User: The target is a flavodoxin-like domain-containing protein from unclassified Candidatus Epulonipiscium.

Target sequence: MKTLVVYYSLQGNTKKVAEIIADELGADLLEIKPIKPYSVMSALTIGKAQIKKSAAPEIQNTNVELNKYHEIIIGTPVWWFTFAPPIRAFIRKHDLSRKPIKLFCTHAGNKGTALEDLKNFIGDKNIRSTKDFYTGQKTFRPIKKDAWSTIEANVRNWVKRK

Starting nanobody, numbered sequentially: QVQLVESGGGLVQPGGSLRLSCAASGFTVSSAFMYWVRQAPGKGPEWLSHMTPSSDFTKYTDSVKGRFTISRDNAKNTLYLQMNSLKPDDTAVYYCVARQAGIGPKYYWGQGTQVTVSS

Predicted structure:
Amino acid sequence: MKTLVVYYSLQGNTKKVAEIIADELGADLLEIKPIKPYSVMSALTIGKAQIKKSAAPEIQNTNVELNKYHEIIIGTPVWWFTFAPPIRAFIRKHDLSRKPIKLFCTHAGNKGTALEDLKNFIGDKNIRSTKDFYTGQKTFRPIKKDAWSTIEANVRNWVKRK
Amino acid sequence: QVQLVESGGGLVQPGGSLRLSCAASGFTVSSAFMYWVRQAPGKGPEWLSHMTPSSDFTKYTDSVKGRFTISRDNAKNTLYLQMNSLKPDDTAVYYCVARQAGIGPKYYWGQGTQVTVSS
């Protein structure tokens, strides 16, 4: 069984979770890369405007052949209580209607409606599972880390189900 | 072009320590899953330890837990294996292996460095 993990990450938290999943499942990894990278500042400003308008940035073309995969796992940071706009760009370019899908998000304490919004955007027929991970935020404080050893275990246990 | 060059092997007495180095070029060690693998004479390869690209997640096979430590120095683009409490059974050629993240990931192997643990 072959799995693809598709993700967008700004500060590395979603990337770290995606890497644990790829390590556990032997999955391929696809990072969504906006043509114009976000900074923390532009995520707070331009990203907010994009979310309000249901818009998306241009993203780099990956030429991925989704038909080669039996399962797709999609990961997003939570921005403004929902999924990040680069994820919208990827989903608009690809037919996901015939694939089993798992969704995850990473957040600093409030997942909002991110997983529900993403499920509704994809269409929930094939969504097999969703999970949020409280990864915290790298701000002006040290990350308190129960944190990555506990998160790692939870991620590995989640993706092994079914 | 991707290259991995191991060093730091040699002859050591039981109970001794060695630190293996793996100098990488053609990619950044923080962009790949990095592995240490050994092969003893007449045996198949044994995966010892690895770390994810972000380095917060390391794993060890049971036979080396507590004795071996994987680490890396991103500024030097180098992977390390600190080996303590060495035993004769640790005698092998030790390989650094890189699995690049992505679609259809490729594995790259170094040439290996010999570790011999003998009185």
């Amino acid at each position: 069984m072959k799995t693809l993990v598709v993700y967008y990450s700004l500060q590395g938290n979603t990337k770290k979770v995606a890497e644990i999943i790829a390590d556990e499942l032997g999955a391929d990894l696809l990072e969504i890369k906006p043509i114009k990278p976000y900074s923390v500042m532009s995520a707070l400003t331009i990203g907010k405007a994009q979310i309000k308008k249901s818009a998306a940035p241009e993203i780099q073309n990956t030429n991925v052949e989704l038909n080669k995969y039996h399962e797709i796992i999609i990961g997003t940071p939570v921005w403004w209580f929902t999924f990040a706009p680069p994820i919208r760009a990827f989903i608009r370019k690809h037919d996901l209607s015939r694939k089993p899908i798992k969704l995850f998000c990473t957040h600093a304490g409030n997942k909002g409606t991110a997983l529900e919004d993403l499920k509704n955007f994809i269409g929930d027929k094939n969504i097999r599972s969703t999970k949020d991970f409280y990864t915290g935020q790298k701000t002006f404080r040290p990350i308190k880390k129960d944190a990555w050893s506990t998160i790692e275990a939870n991620v590995r246990n989640w993706v092994k189900r079914k | 072009q991707v290259q991995l060059v191991e060093s730091g092997g040699g002859l050591v007495q039981p109970g001794g320590s060695l630190r293996l180095s793996c100098a990488a070029s053609g990619f950044t060690v923080s962009s790949a899953f990095m592995y240490w693998v050994r092969q003893a004479p007449g045996k198949g390869p044994e995966w010892l330890s690895h770390m994810t690209p972000s380095s917060d997640f390391t794993k060890y096979t049971d036979s080396v837990k507590g004795r071996f430590t994987i680490s890396r120095d991103n500024a030097k683009n180098t992977l390390y294996l600190q080996m303590n409490s060495l035993k004769p059974d640790d005698t092998a050629v030790y390989y650094c292996v890189a699995r690049q993240a992505g679609i259809g990931p490729k594995y790259y192997w170094g040439q290996g460095t010999q570790v011999t643990v003998s009185s």

All structures and binding outcomes here are predicted, not measured.

Is predicted binding lower or higher after p.Asp56Phe and p.Pro105Val?

Expert: Higher, making this the current lead. In the binder's CDR2, Asp56 has no stable contact, whereas Phe56 rests against target Lys16 and Trp148. In CDR3, Pro105 only grazes target Asp28; valine packs against it and makes a backbone hydrogen bond, plausibly using the NH that proline lacks. Either mutation could be responsible.

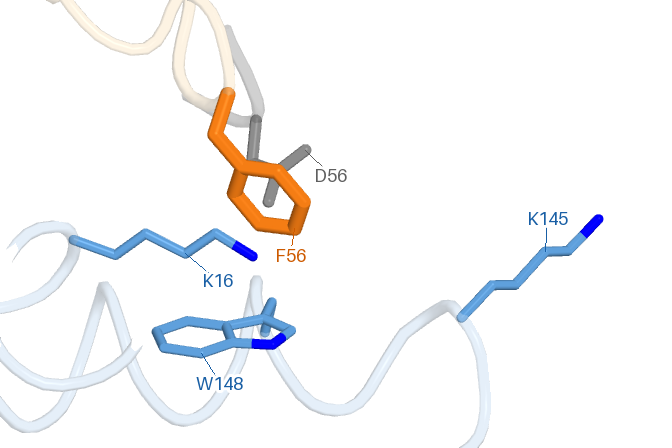
Mutation p.Asp56Phe near target Lys16, Lys145 and Trp148, with the old side chain gray, the new orange and target residues blue. In every panel, a dashed line is a polar contact in that particular model; some don't hold up in repeat predictions, and the text doesn't count them.

User: What is the expected outcome of p.Ser54Glu, p.Phe56Asp and p.Gly102Asn?

Expert: Likely much impaired, so the current lead stays. In the lead, Ser54 hydrogen-bonds to target Glu19, Phe56 covers target Trp148, and Gly102 pairs backbones with target Leu29. The variant has no reliable placement, so repulsion between binder Glu54 and target Glu19 is only a guess.

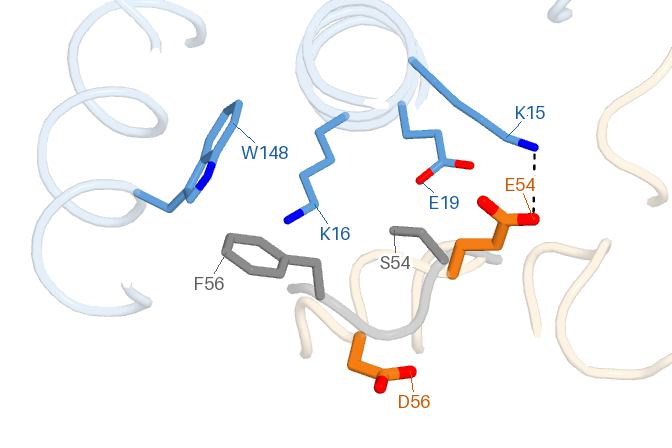
Mutations p.Ser54Glu and p.Phe56Asp near target Lys15, Lys16, Glu19 and Trp148.

User: What's the likely effect of p.Thr52Leu?

Expert: Likely a gain in binding, and it is carried forward. Thr52 in CDR2 hydrogen-bonds to target Glu19. Leucine gives that up but lies across the target helix at Glu19, Ile20 and Asp23, suggesting that nonpolar coverage is worth more here than the hydroxyl.

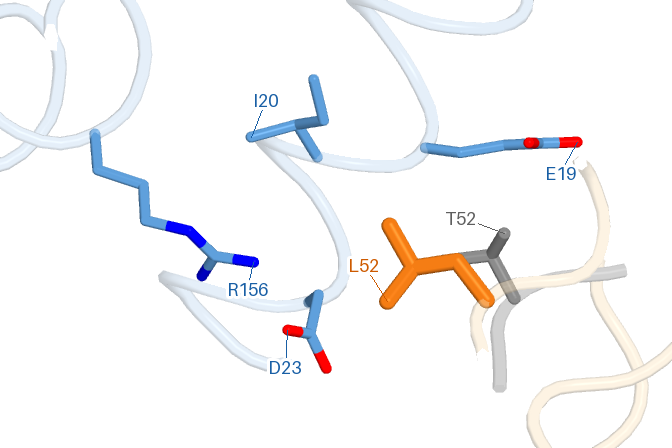
Mutation p.Thr52Leu near target Glu19, Ile20, Asp23 and Arg156.

User: With p.Ser54Thr, p.Phe56Arg and p.Arg99Asn, would the complex be more or less stable?

Expert: Far less stable in the prediction, so all are dropped. The lead's Ser54 bonds to target Glu19, Phe56 lies near target lysines that might repel arginine, and Arg99 in CDR3 reaches the backbone of target Ala22 and Ala27. Asparagine may be too short for that, but no dependable pose emerges to assign blame.

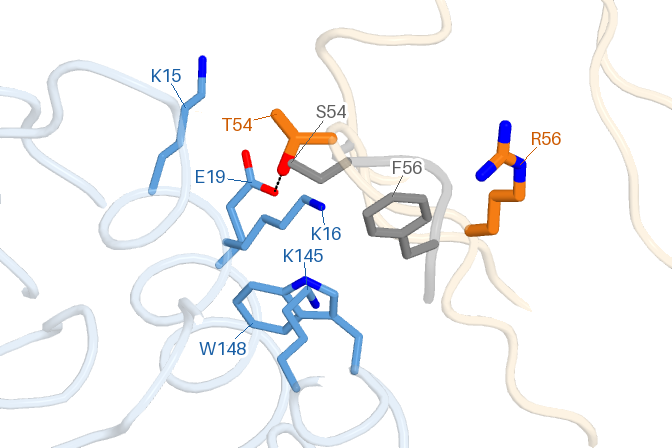
Mutations p.Ser54Thr and p.Phe56Arg near target Lys15, Lys16, Glu19, Lys145 and Trp148.

User: How does the variant with p.Arg99Ile, p.Gly102Met and p.Ile103Tyr stack up against the current lead?

Expert: Far behind on predicted binding, and it is set aside. Ile99 cannot make arginine's hydrogen bonds and loses steady contact. Met102 loses the backbone pairing with target Leu29, though binder Ala101 and Tyr103 pick it up. Tyr103 also packs against target Leu30, Thr62 and Val64, apparently without offsetting the losses.

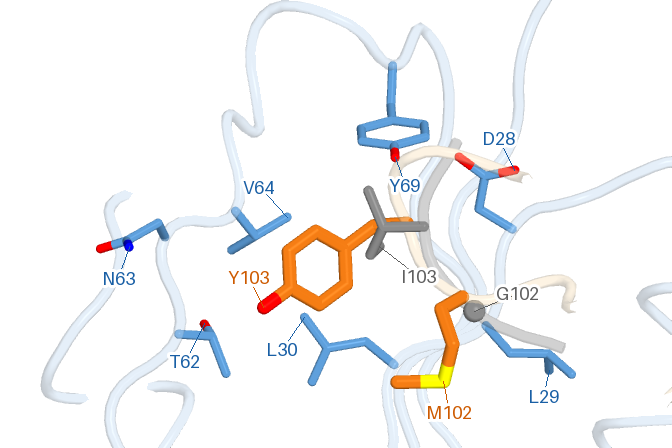
Mutations p.Ile103Tyr and p.Gly102Met near target Asp28, Leu29, Leu30, Thr62 and Val64.

User: In the next round, is binding lower or higher after p.Pro53His and p.Phe56Asp?

Expert: Predicted to be much lower; the current lead holds. His53 keeps proline's packing against target Glu19 and adds a hydrogen bond, but Asp56 abandons target Lys16, Lys145 and Trp148. Lost aromatic packing may matter, as may losing proline's stiffening of CDR2.

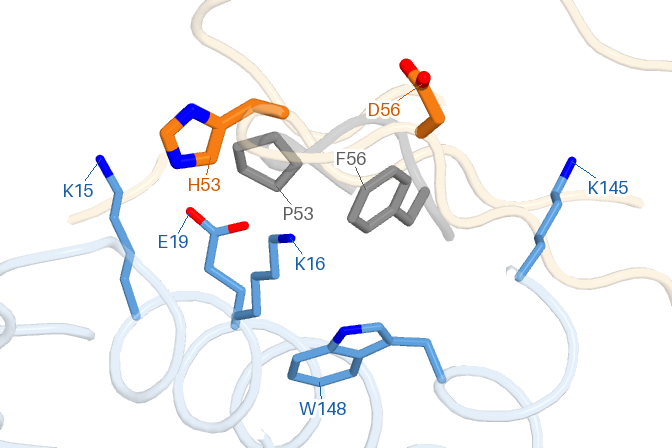
Mutations p.Pro53His and p.Phe56Asp near target Lys15, Lys16, Glu19, Lys145 and Trp148.

User: What outcome is expected for p.Gly102Ser?

Expert: Likely comparable to the current lead, which is retained. Serine keeps the bond to target Leu29, as suits a contact made through the backbone. Binder Ile103 gains contacts with target Leu29, Leu30 and Val64, with no evident benefit.

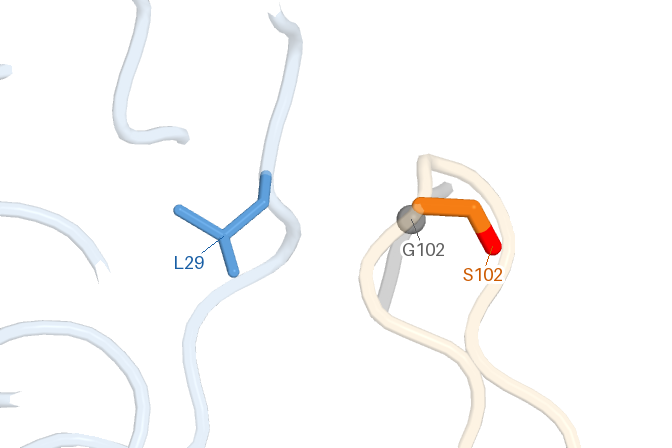
Mutation p.Gly102Ser beside target Leu29.

User: What's the likely effect of p.Leu52Glu, p.Phe56Gly and p.Phe57Leu?

Expert: Likely a large loss in binding, so none is kept. The original CDR2 side chains together cover target Lys16, Ile20 and Trp148. The variant's position is uncertain, but glutamate seems ill suited to a spot between target Glu19 and Asp23.

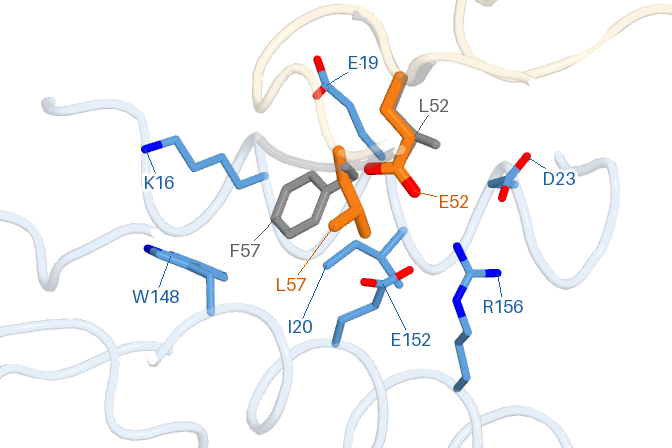
Mutations p.Phe57Leu and p.Leu52Glu, overlaid on the earlier design's pose, near target Glu19, Ile20, Asp23 and Trp148.

User: Would p.Phe33Trp, p.Ser54Glu and p.Val105Ile make the complex more or less stable?

Expert: Less stable, as modelled, leaving the lead unchanged. Trp33 in CDR1 keeps phenylalanine's contacts and adds a hydrogen bond to target Asp23. However, Glu54 trades serine's bonds to target Glu19 for a salt bridge with Lys15, and Ile105 moves from target Asp28 to Gly26. The new contacts may be worth less than those displaced.

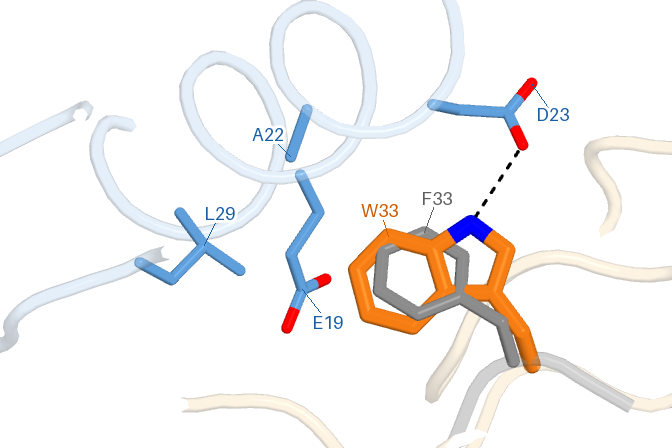
Mutation p.Phe33Trp near target Glu19, Ala22, Asp23 and Leu29.

User: How does the variant with p.Tyr35Trp, p.Phe57Leu and p.Tyr107Asp compare?

Expert: Ahead on predicted binding, and it becomes the current lead. Leu57 keeps phenylalanine's packing on target Ile20, Trp148 and Glu152, but not Lys16. Binder position 35 still only brushes target Asp23, and 107 still has no lasting contact. Binder Ile103 settles against target Leu30 and Val64, yet the contacts don't clearly explain the gain.

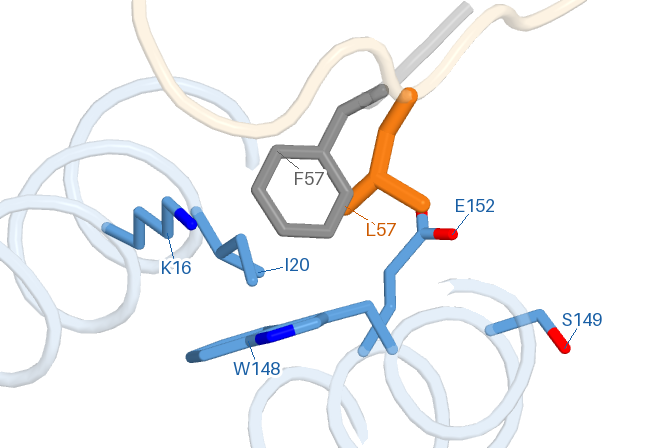
Mutation p.Phe57Leu near target Lys16, Ile20, Trp148, Ser149 and Glu152.

User: Is binding lower or higher after p.Ser55Met, p.Leu57Val and p.Gly102Lys?

Expert: Much lower in the prediction, so these are discarded. Met55 touches target Ile20 instead of Lys16, while Val57, perhaps too short, loses leucine's packing. Lys102 loses the backbone bond to target Leu29, and binder Lys59 loses its salt bridge with target Glu152.

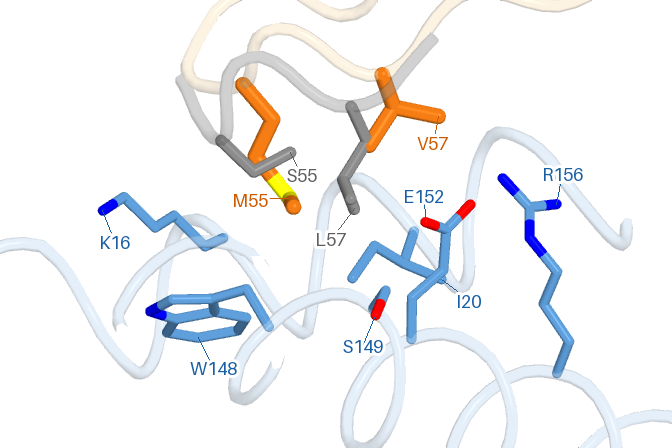
Mutations p.Leu57Val and p.Ser55Met near target Lys16, Ile20, Trp148 and Glu152.

User: What is the expected result of p.Ser55Thr, p.Gly102Thr and p.Ile103Pro?

Expert: Likely comparable, so the current lead remains. Thr55 adds contact with target Trp148, Thr102 loses the bond to target Leu29, and Pro103 keeps target Val64 while swapping Leu30 for Asp28. Binder Arg99 gains bonds to the target backbone, so gains and losses may cancel.

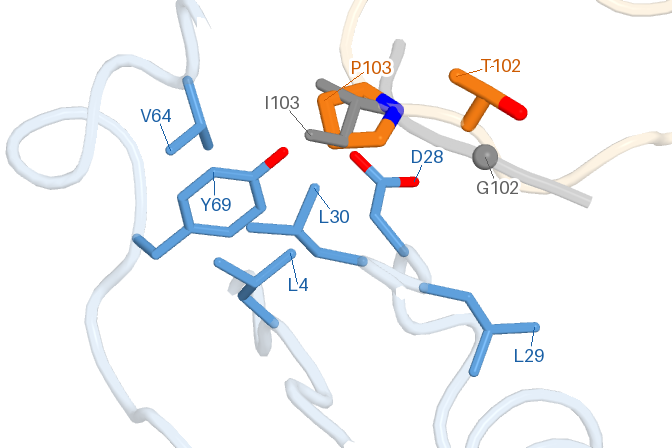
Mutations p.Ile103Pro and p.Gly102Thr near target Asp28, Leu29, Leu30 and Val64.

User: What's the likely effect of p.Leu52Val, p.Ile103Thr and p.Gly104Ser?

Expert: Likely a large loss, and the lead stands. Val52 no longer reaches target Ile20, polar Thr103 leaves target Val64, and Ser104 loses glycine's backbone bond to target Asp28. The binder shifts, perhaps because nonpolar anchoring weakens in both CDR2 and CDR3.

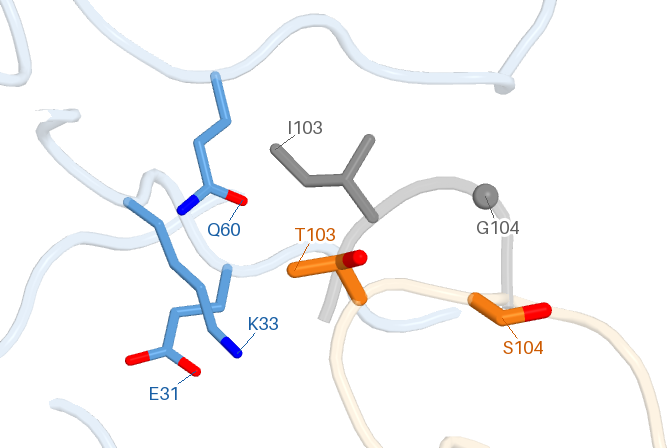
Mutations p.Ile103Thr and p.Gly104Ser, with the old binder overlaid on the new pose, near target Glu31, Lys33 and Gln60.

User: With p.Trp35Tyr, p.Phe56Gly and p.Ile103Pro, would the complex be more or less stable?

Expert: Predicted to be more stable, giving a new current lead. Binder position 35 remains marginal, and Phe56 has no steady contact in the preceding lead, so glycine probably sacrifices little. Pro103 keeps target Val64. Binder Ala101 takes over from Gly102 in pairing with target Leu29, and binder Arg99 regains the backbone of target Ala27. Reshaping of CDR3 may help, though no mutation is isolated.

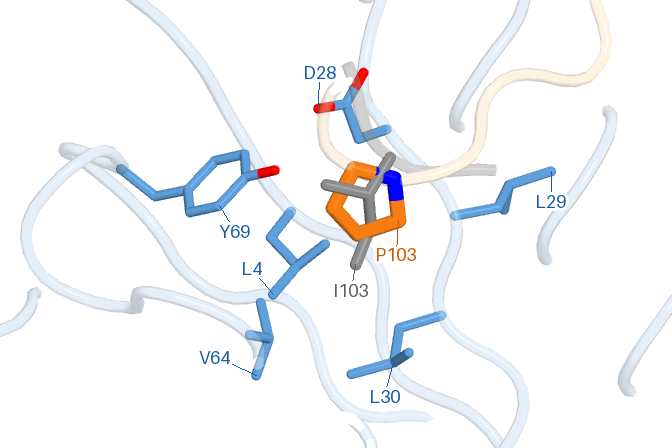
Mutation p.Ile103Pro near target Asp28, Leu29, Leu30 and Val64.

User: How does the variant with p.Leu52Ile, p.Leu57Trp and p.Ala101Phe stack up?

Expert: Far behind in predicted binding, so it is not adopted. Ile52 loses target Ile20, and Phe101 packs on target Asp28 and Leu29 without alanine's backbone bond. Trp57 adds contact with target Trp148, but extra bulk apparently cannot compensate.

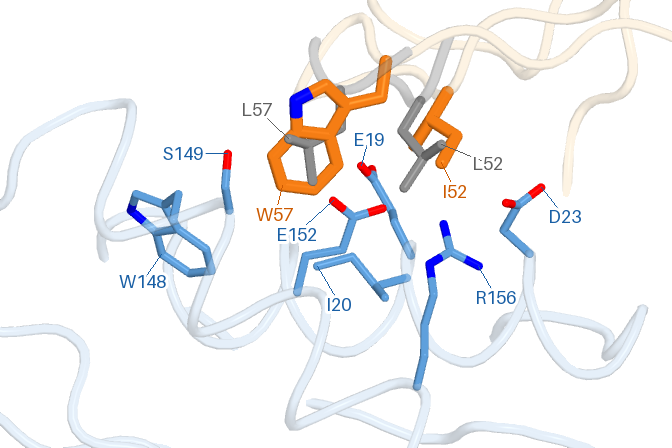
Mutations p.Leu57Trp and p.Leu52Ile near target Ile20, Asp23, Trp148 and Glu152.

User: Which design is best overall, and what does this target want?

Expert: The best carries p.Thr52Leu, p.Asp56Gly, p.Phe57Leu, p.Ile103Pro, p.Pro105Val and p.Tyr107Asp, and is predicted to bind far better than the start.

Final sequence: QVQLVESGGGLVQPGGSLRLSCAASGFTVSSAFMYWVRQAPGKGPEWLSHMLPSSGLTKYTDSVKGRFTISRDNAKNTLYLQMNSLKPDDTAVYYCVARQAGPGVKDYWGQGTQVTVSS

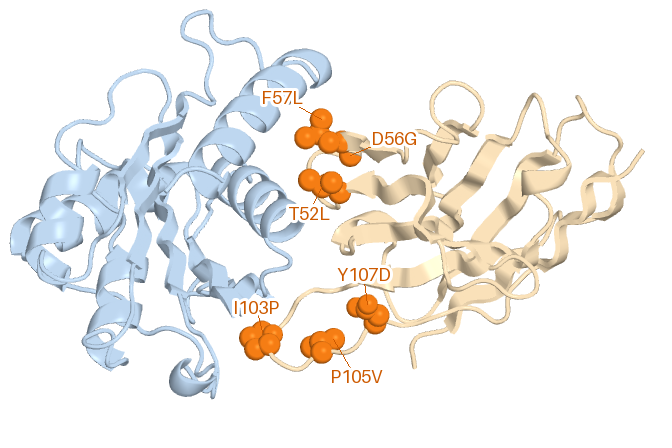
The final complex, with the target pale blue, the binder pale orange and side chains differing from the start as orange spheres.

The predictions favor nonpolar cover for target Ile20, from leucines at binder 52 and 57; only Leu52 is supported by a lone mutation. Along that helix, binder Phe33 and Pro53 supply packing, Ser54 and His50 hydrogen-bond to target Glu19 and Asp23, and binder Lys59 pairs with target Glu152. In CDR3, they favor Arg99 reaching the target backbone, small residues at 101 and 102 for pairing with target Leu29, and a nonpolar 103 against target Val64.

They disfavor acidic residues at binder 52 or 54, valine or isoleucine at 52, replacing Arg99, and bulk at 101 or 102, although each appears only alongside other mutations.